# A Nanobody Against a PadR Regulator, Mutation by Mutation

Let's begin with a glutamate. It sat on a loop of the target, between two prolines, and side chains from the nanobody's framework, CDR2 and CDR3 all converged on it. The target was a PadR family transcriptional regulator from Eubacteriales.

The target sequence: MDNQLKRGLLDICVLAAIKPEPSYGYKIIKDVKPYITISESTLYPILRRLEDSGSLNVNSVEHNGRLRKYYEITNSGHKRLVDFTEEWREIMAIYEFVTKEVGTSQASSAETGTGEAETGTGEAGTNEAEATQAEIKEGETNE

The starting nanobody: EVQLVESGGGVVQPGGSLRLSCVASRIISGSNNMAWYRQTPGNQRDWLATIDDDGILTYADSVKGRFTVSRDNAKNTVYLQMNSLRPEDTALYYCRDSDGDYWGQGTLVTVSS

A model of the two together, with the target as the first chain:
């Protein structure tokens, strides 16, 4: 997967995690874990980028002498989620087409696959996001 | 798994007060993130208030200063104290366990004369 695309997907995942209610770093990591594993070292640059772009606001709350930062989605962040779902519809149509072809040709094309691979949109990204790579194996269909 | 049951909804006059309760089917430790939401017909559920795993309270601007969330671990219950109620506070009120994404069935609050 292209690093630029992966970075954008992680941003969207974090925004989605805070869309229902304001949240904080540890809870965000916990909430997205069923879908993707994100370390703190990966998360906080994402949160900074989202704040800088106006997609979220940060509020600090003191408790027991400690500060907890709460992240709240903005109207701009919400629009970004909506735009993503509309754009992704086209990508999902392509994915469904490719998945059908991989599923139907898996047994018949193993030894002679050299002739038919020209039209595939393979995406064996080499510099993938580090924290998310273990759970999401891009190129599971590409070798 | 957690099942949540809200109660305390009813009809109240503008300017009045009401306290909602949310009882969990299992003991809610002080570490559960618990939240209140409300919904009017044709709209999405709106977040109102949270009591987080450290006991920190956060509120939406629309209810700040009028609503207070609290927790009684001995009774396995989360409360929403609603003061200075307005007709626009009329809605179906939901309790949520935000850690497991569990929702109650809701309790109706009607603010009218």
């Amino acid at each position: 997967m292209d690093n630029q695309l992966k970075r954008g997907l992680l941003d969207i995942c974090v925004l989605a995690a805070i869309k229902p209610e304001p949240s904080y770093g540890y809870k965000i990591i916990k909430d997205v874990k069923p879908y993707i594993t994100i370390s703190e070292s990966t998360l906080y640059p994402i949160l900074r980028r989202l704040e800088d772009s106006g997609s979220l606001n940060v509020n600090s709350v003191e408790h027991n002498g400690r500060l907890r930062k709460y992240y709240e989605i903005t109207n701009s962040g919400h629009k970004r989620l909506v735009d993503f779902t509309e754009e992704w519809r086209e990508i999902m149509a392509i994915y469904e087409f490719v998945t059908k072809e991989v599923g139907t040709s898996q047994a018949s094309s193993a030894e002679t696959g050299t002739g038919e691979a020209e039209t595939g949109t393979g995406e064996a990204g080499t510099n993938e996001a580090e924290a998310t790579q273990a759970e999401i194996k891009e190129g599971e269909t590409n070798e | 798994e957690v099942q949540l049951v809200e109660s305390g909804g009813g009809v109240v006059q503008p300017g009045g007060s009401l306290r909602l309760s949310c009882v969990a089917s299992r003991i809610i430790s002080g570490s559960n993130n618990m939240a209140w939401y409300r919904q009017t017909p044709g709209n999405q559920r709106d977040w109102l208030a949270t009591i987080d795993d450290d006991g920190i309270l956060t509120y939406a601007d629309s209810v700040k200063g009028r609503f207070t969330v609290s927790r009684d671990n001995a009774k396995n219950t989360v409360y929403l104290q609603m003061n200075s109620l307005r007709p626009e506070d009329t809605a179906l009120y939901y309790c949520r366990d935000s850690d497991g994404d569990y929702w109650g069935q809701g309790t109706l609050v009607t603010v009218s004369s």

Every structure and every change in binding here came from a computational prediction, and none was observed in an experiment. Residues are numbered sequentially along each chain, without an antibody numbering scheme.

That glutamate was the target's Glu21. It formed a salt bridge with the binder's Arg96 and hydrogen bonds with Tyr37, Thr50 and Ser98, while Trp47 lay against it. Nearby, CDR2 faced target strands carrying Val61, His63, Arg68 and Tyr70, and CDR3 reached a helix carrying Lys27 and Lys30. A script chose the mutations, all in the binder, and each mutant was built on the best design so far and compared with it.

## Asp53 to Arg and Ser98 to Thr

We start with Asp53 to Arg in CDR2 and Ser98 to Thr in CDR3, a pair expected to reduce affinity. Asp53 had made a salt bridge with the target's Arg68 and a hydrogen bond to Tyr24, whereas the arginine only grazed Tyr24 and Tyr26. Thr98 still bonded to the target's Lys27, but merely rested against Glu21, and Thr50 lost its bond to Glu21 too. Charge reversal beside Arg68 was a plausible cause, though either mutation could have contributed. Neither was kept.

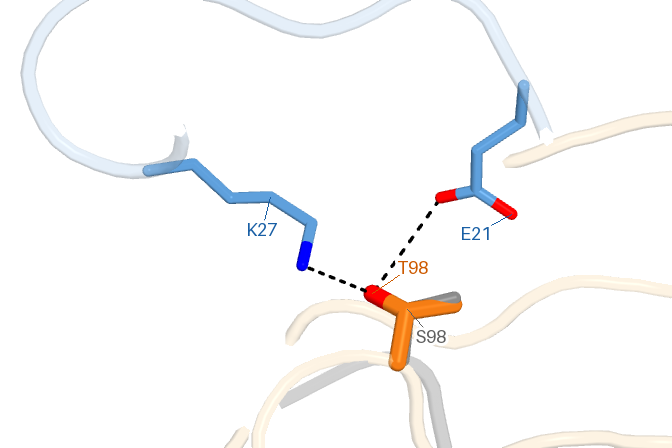
Ser98 to Thr beside Glu21 and Lys27, with the old side chain in gray, the new one in orange and target residues in blue. The close-ups each come from a single predicted structure, whose polar contacts are dashed; a bond that most other predictions lack is treated as absent in the text.

## Asn33 to Asp

Changing Asn33 to Asp in CDR1 was computed to be strongly unfavorable. The asparagine had hydrogen-bonded to the target's Tyr24 and leaned on Lys27, and the mutant could not be placed reliably on the target. Aspartate has nearly the same shape, so the missing hydrogen-bond donor or the added charge may have mattered. Asn33 stayed.

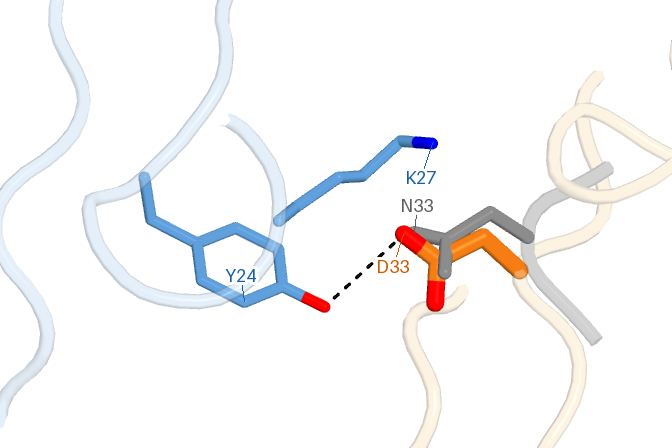
Asn33 to Asp, with the target's Tyr24 and Lys27.

## Asp52 to Arg

With Asp52 to Arg in CDR2, the mutant was far inferior by the score. Look at what the aspartate had done: it paired with the target's Arg68, and it both bonded to and lay against Tyr70. No trustworthy complex emerged with arginine, presumably because a long, positive side chain could not take over that role. The mutation was dropped.

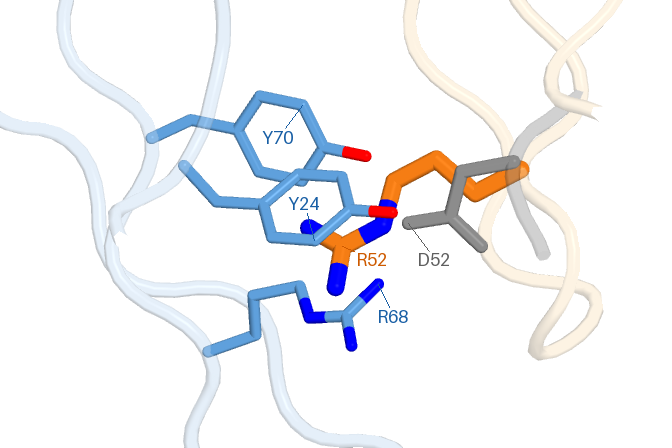
Asp52 to Arg, overlaid on the earlier design's pose, with the target's Tyr24, Arg68 and Tyr70.

## Thr50 to Tyr and Arg96 to Lys

Together, Thr50 to Tyr in CDR2 and Arg96 to Lys in CDR3 were expected to reduce affinity sharply. Both original residues had engaged the target's Glu21, and the mutant's binding geometry was uncertain. Tyrosine is much bulkier than threonine, and lysine lacks the forked tip with which arginine grips a carboxylate. Either could have disturbed the cluster, and both were discarded.

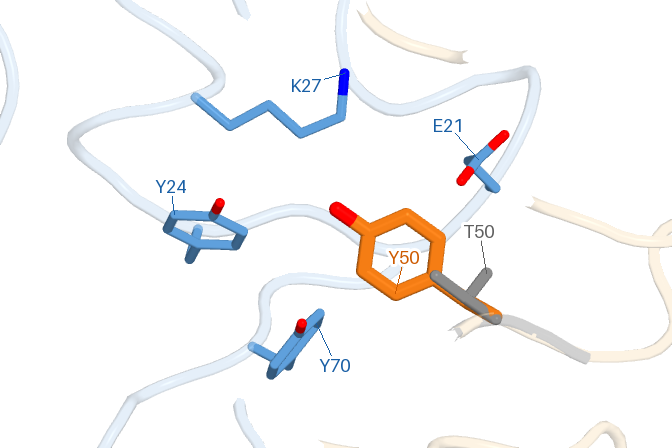
Thr50 to Tyr, superimposed on the earlier pose, among the target's Glu21, Tyr24, Lys27 and Tyr70.

## Ser98 to Gln

On its own, Ser98 to Gln was computed to be highly unfavorable. The serine had linked two parts of the target, bonding to Glu21 and, through a backbone hydrogen bond, to Lys27. The model found no convincing arrangement with glutamine. Since glutamine can form hydrogen bonds too, I would suspect its length. Serine remained.

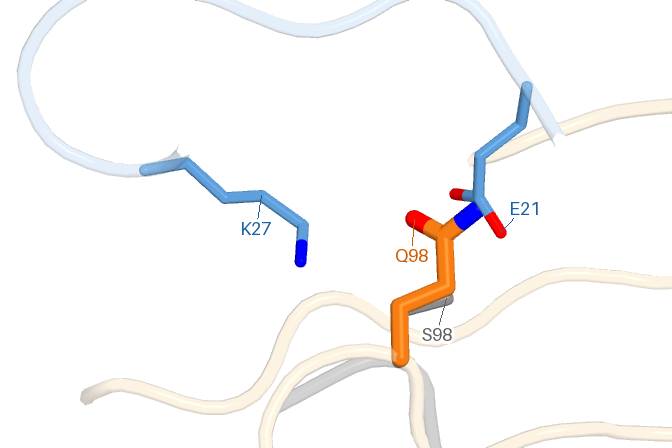
Ser98 to Gln, laid onto the earlier pose, near the target's Glu21 and Lys27.

## Asp52 to Pro

The mutant carrying Asp52 to Pro was greatly inferior by the score. Its placement was unreliable, so we can only reason from chemistry. Proline offers no carboxylate for the target's Arg68 or Tyr70, and its ring could also have strained CDR2. It went no further.

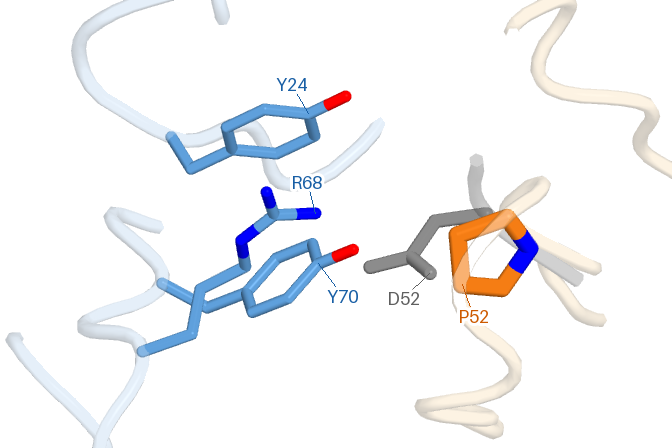
Asp52 to Pro on the earlier design's pose, with the target's Tyr24, Arg68 and Tyr70.

## Thr50 to Val

Thr50 to Val, which trades a hydroxyl for a methyl, was expected to reduce affinity. The hydrogen bond to the target's Glu21 disappeared, and valine made no lasting contact in its place. The binder's Asp52 and Thr58 also stopped packing against the target's Tyr70. Valine apparently gave up an interaction without reaching far enough to supply another, and it was set aside.

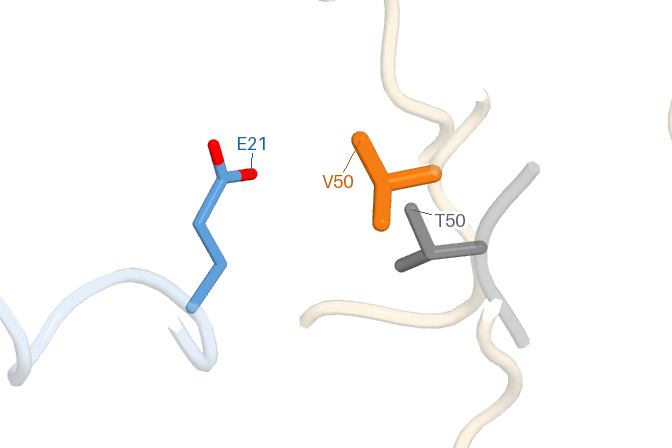
Thr50 to Val beside the target's Glu21.

## Asn33 to Glu and Ser98 to Tyr

The combination of Asn33 to Glu and Ser98 to Tyr was computed to be very unfavorable. Both original residues had touched the target's Lys27, and their replacements left the complex poorly defined. The result echoed the earlier acid at 33 and the longer side chain at 98, without separating their effects. Neither was retained.

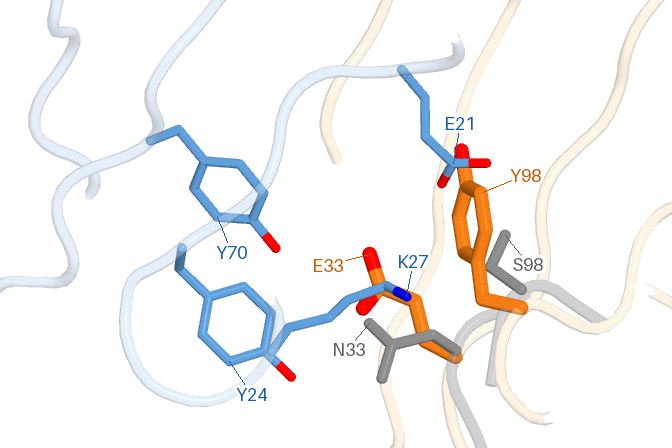
Ser98 to Tyr and Asn33 to Glu, overlaid on the earlier pose, with the target's Glu21, Tyr24, Lys27 and Tyr70.

## Asp54 to Gln

In CDR2, Asp54 to Gln was expected to enhance affinity. The aspartate had made a salt bridge with the target's Arg68 and a backbone hydrogen bond with His63. Glutamine instead lay against Arg68 and made a backbone hydrogen bond with Arg66, while the binder's Asp99 lost its salt bridge to Lys27.

Why would giving up charge pairs help? The contacts don't settle it. With Asp52 and Asp53 already serving Arg68, another acid may have added little beyond repulsion within the loop. This mutant became the best design so far.

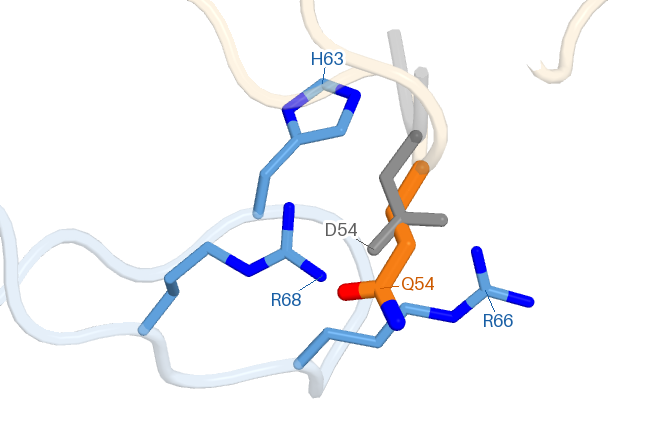
Asp54 to Gln, with the target's His63, Arg66 and Arg68.

## Thr50 to Ile and Asp99 to Trp

Thr50 to Ile, together with Asp99 to Trp in CDR3, was computed to be roughly neutral. Isoleucine replaced the hydrogen bond to the target's Glu21 with packing. Where Asp99 had only brushed the helix, tryptophan spread over Tyr26, Lys27 and Lys30, with a backbone hydrogen bond to Lys30. Meanwhile, the binder's Thr58 came off Tyr70. Gains and losses may have cancelled, and the pair was not adopted.

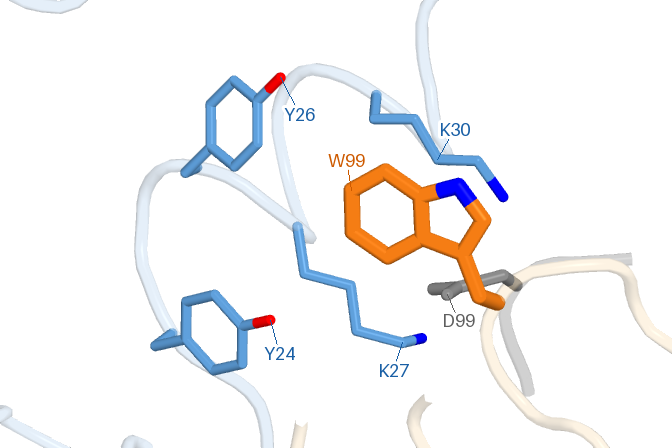
Asp99 to Trp, with the target's Tyr24, Tyr26, Lys27 and Lys30.

## Arg96 to Lys and Ser98 to Asp

Pairing Arg96 to Lys with Ser98 to Asp gave a mutant that was far inferior by the score. No dependable structure of the complex resulted. Both positions had held the target's Glu21, and an aspartate there might repel it, though the lysine's share of the loss remained unknown. Both mutations were left behind.

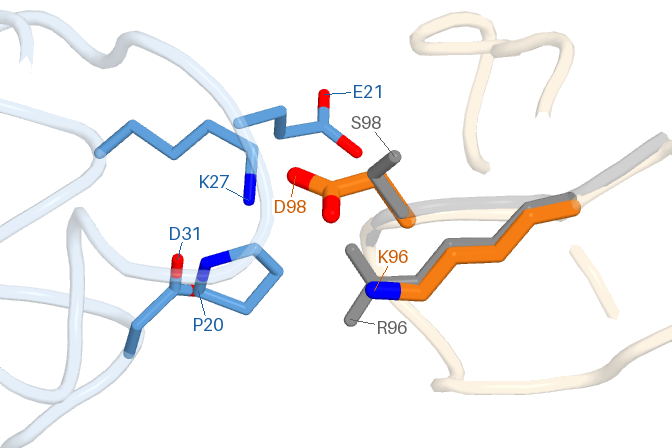
Ser98 to Asp and Arg96 to Lys on the earlier pose, with the target's Pro20, Glu21, Lys27 and Asp31.

## Gly55 to Ser

Gly55 to Ser in CDR2 was expected to leave affinity about unchanged. Glycine had made a backbone hydrogen bond with the target's His63, which serine scarcely reached. Elsewhere, the binder's Asp99 regained its salt bridge with Lys27, perhaps offsetting that loss. Glycine stayed.

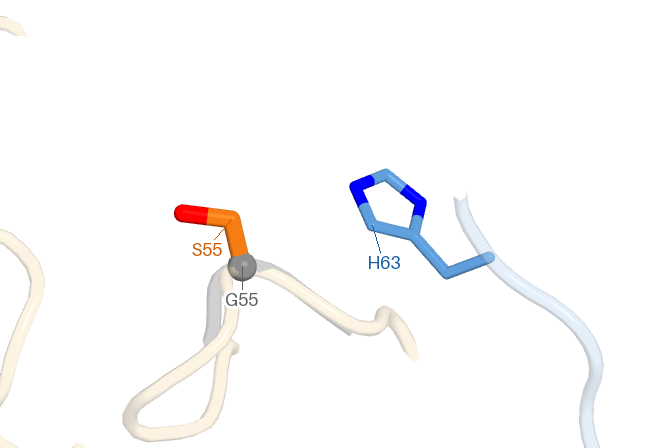
Gly55 to Ser next to the target's His63.

## Asp99 to Glu

Lengthening Asp99 to Glu was computed to be unfavorable. Glutamate did form a salt bridge with the target's Lys30, which the aspartate had hardly touched. But notice the neighbors: the binder's Ser98 lost its bonds to Glu21 and Lys27, and Tyr37 lost its bond to the backbone of Pro20. The new charge pair seemed to come at the expense of the central network, and it was not kept.

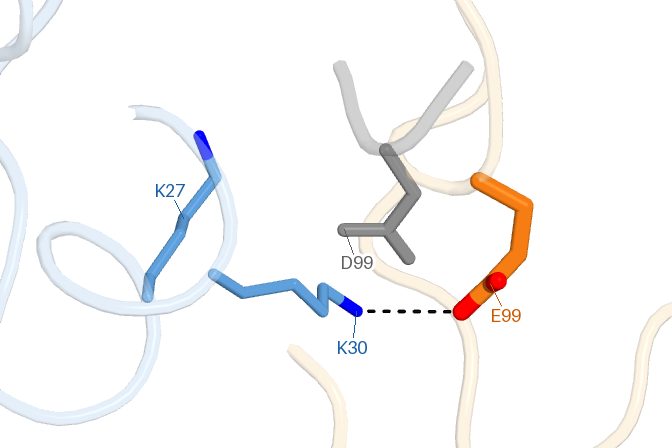
Asp99 to Glu, with the target's Lys27 and Lys30.

## Asp52 to Ser and Ser98 to Glu

A mutant with Asp52 to Ser and Ser98 to Glu was expected to reduce affinity greatly. The model could not say with confidence how it would sit. It removed an acid facing the target's Arg68 and introduced one beside Glu21, so either mutation could have been responsible. Neither was carried forward.

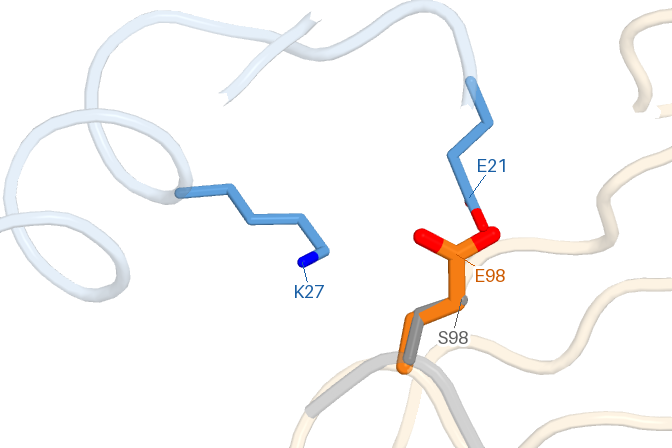
Ser98 to Glu, superimposed on the earlier pose, with the target's Glu21 and Lys27.

## Ser31 to Ile and Thr58 to Leu

Ser31 to Ile in CDR1, with Thr58 to Leu in CDR2, was superior by the score. Position 31 made no stable contact with the target before or after. Thr58 had rested on the target's Val61 and Tyr70, leucine rested on Tyr70 alone, and Thr50 lost its hydrogen bond to Glu21. Leucine may have suited the aromatic ring better, but the contacts did not explain the gain or assign it to either mutation. Both entered the best design so far.

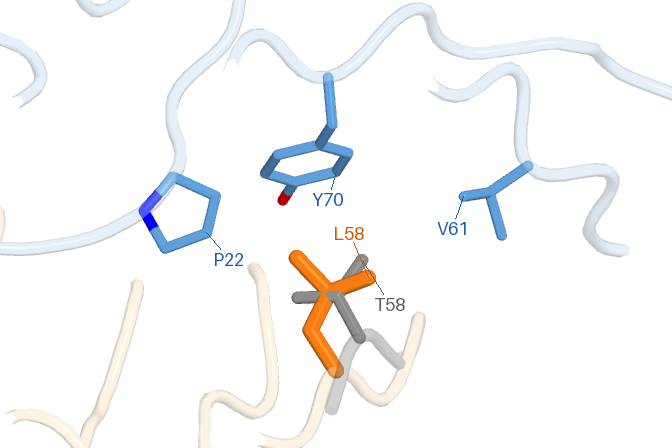
Thr58 to Leu, with the target's Pro22, Val61 and Tyr70.

## Thr50 to Ile and Asp99 to Trp

On this background, Thr50 to Ile and Asp99 to Trp were expected to enhance affinity. Thr50 had been only skimming the target's Glu21, and isoleucine now packed against both Glu21 and Pro22. Tryptophan traded Asp99's salt bridge with Lys30 for a backbone hydrogen bond to it and contact across Tyr26, Lys27 and Lys30. The nanobody shifted, with its Gln54 settling against the target's Arg66 and its Asn33 leaving Lys27.

Remember that this same pair had been computed to be neutral earlier. One reading is that Thr50 no longer had a hydrogen bond to lose, so the added packing came more cheaply. Neither mutation was tested alone, and both were kept.

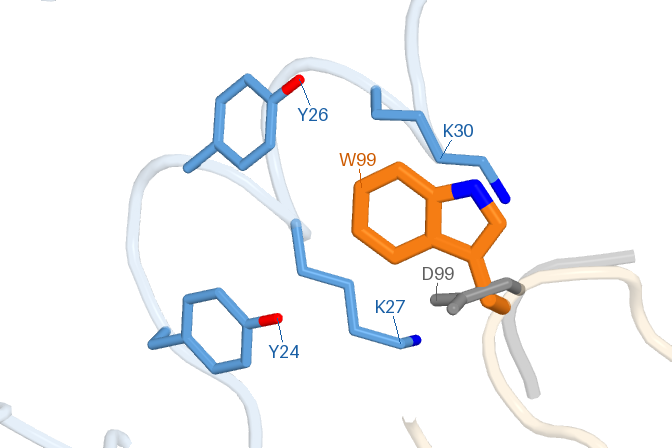
Asp99 to Trp beside the target's Tyr24, Tyr26, Lys27 and Lys30.

## The resulting design

That mutant was the best overall, far superior to the start by the score and with a confidently predicted interface. It carried Ser31 to Ile, Thr50 to Ile, Asp54 to Gln, Thr58 to Leu and Asp99 to Trp.

Its sequence: EVQLVESGGGVVQPGGSLRLSCVASRIISGINNMAWYRQTPGNQRDWLAIIDDQGILLYADSVKGRFTVSRDNAKNTVYLQMNSLRPEDTALYYCRDSWGDYWGQGTLVTVSS

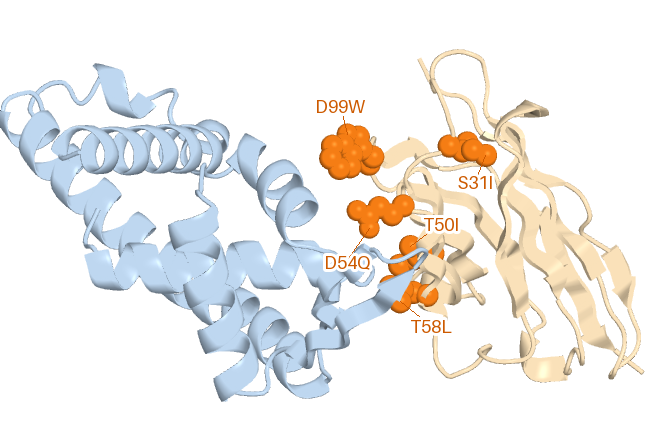
The whole final complex, with the target in pale blue, the binder in pale orange and the side chains that differ from the start as orange spheres.

## What this target wants

The predictions favored a precise polar core. Around the target's Glu21, that meant the binder's Arg96 and the small hydroxyl of Ser98, backed by Tyr37 and Trp47. They also favored a neutral Asn33 at the target's Tyr24, and Asp52 and Asp53 facing Arg68, with a neutral glutamine at 54.

Around that core, the preferred designs used nonpolar packing: Ile50 on the target's Glu21 and Pro22, the original Ile56 on the strands, Leu58 on Tyr70, and Trp99 across the helix. The new residues among these arrived in pairs, so their individual worth remained uncertain.

The predictions argued against acids at 33, larger or acidic side chains at 98, replacing Asp52, valine at 50 and glutamate at 99. Arg53, Tyr50 and Lys96 were also suspect, though seen only alongside other mutations. Above all, the predictions favored packing that left Arg96 and Ser98 holding Glu21.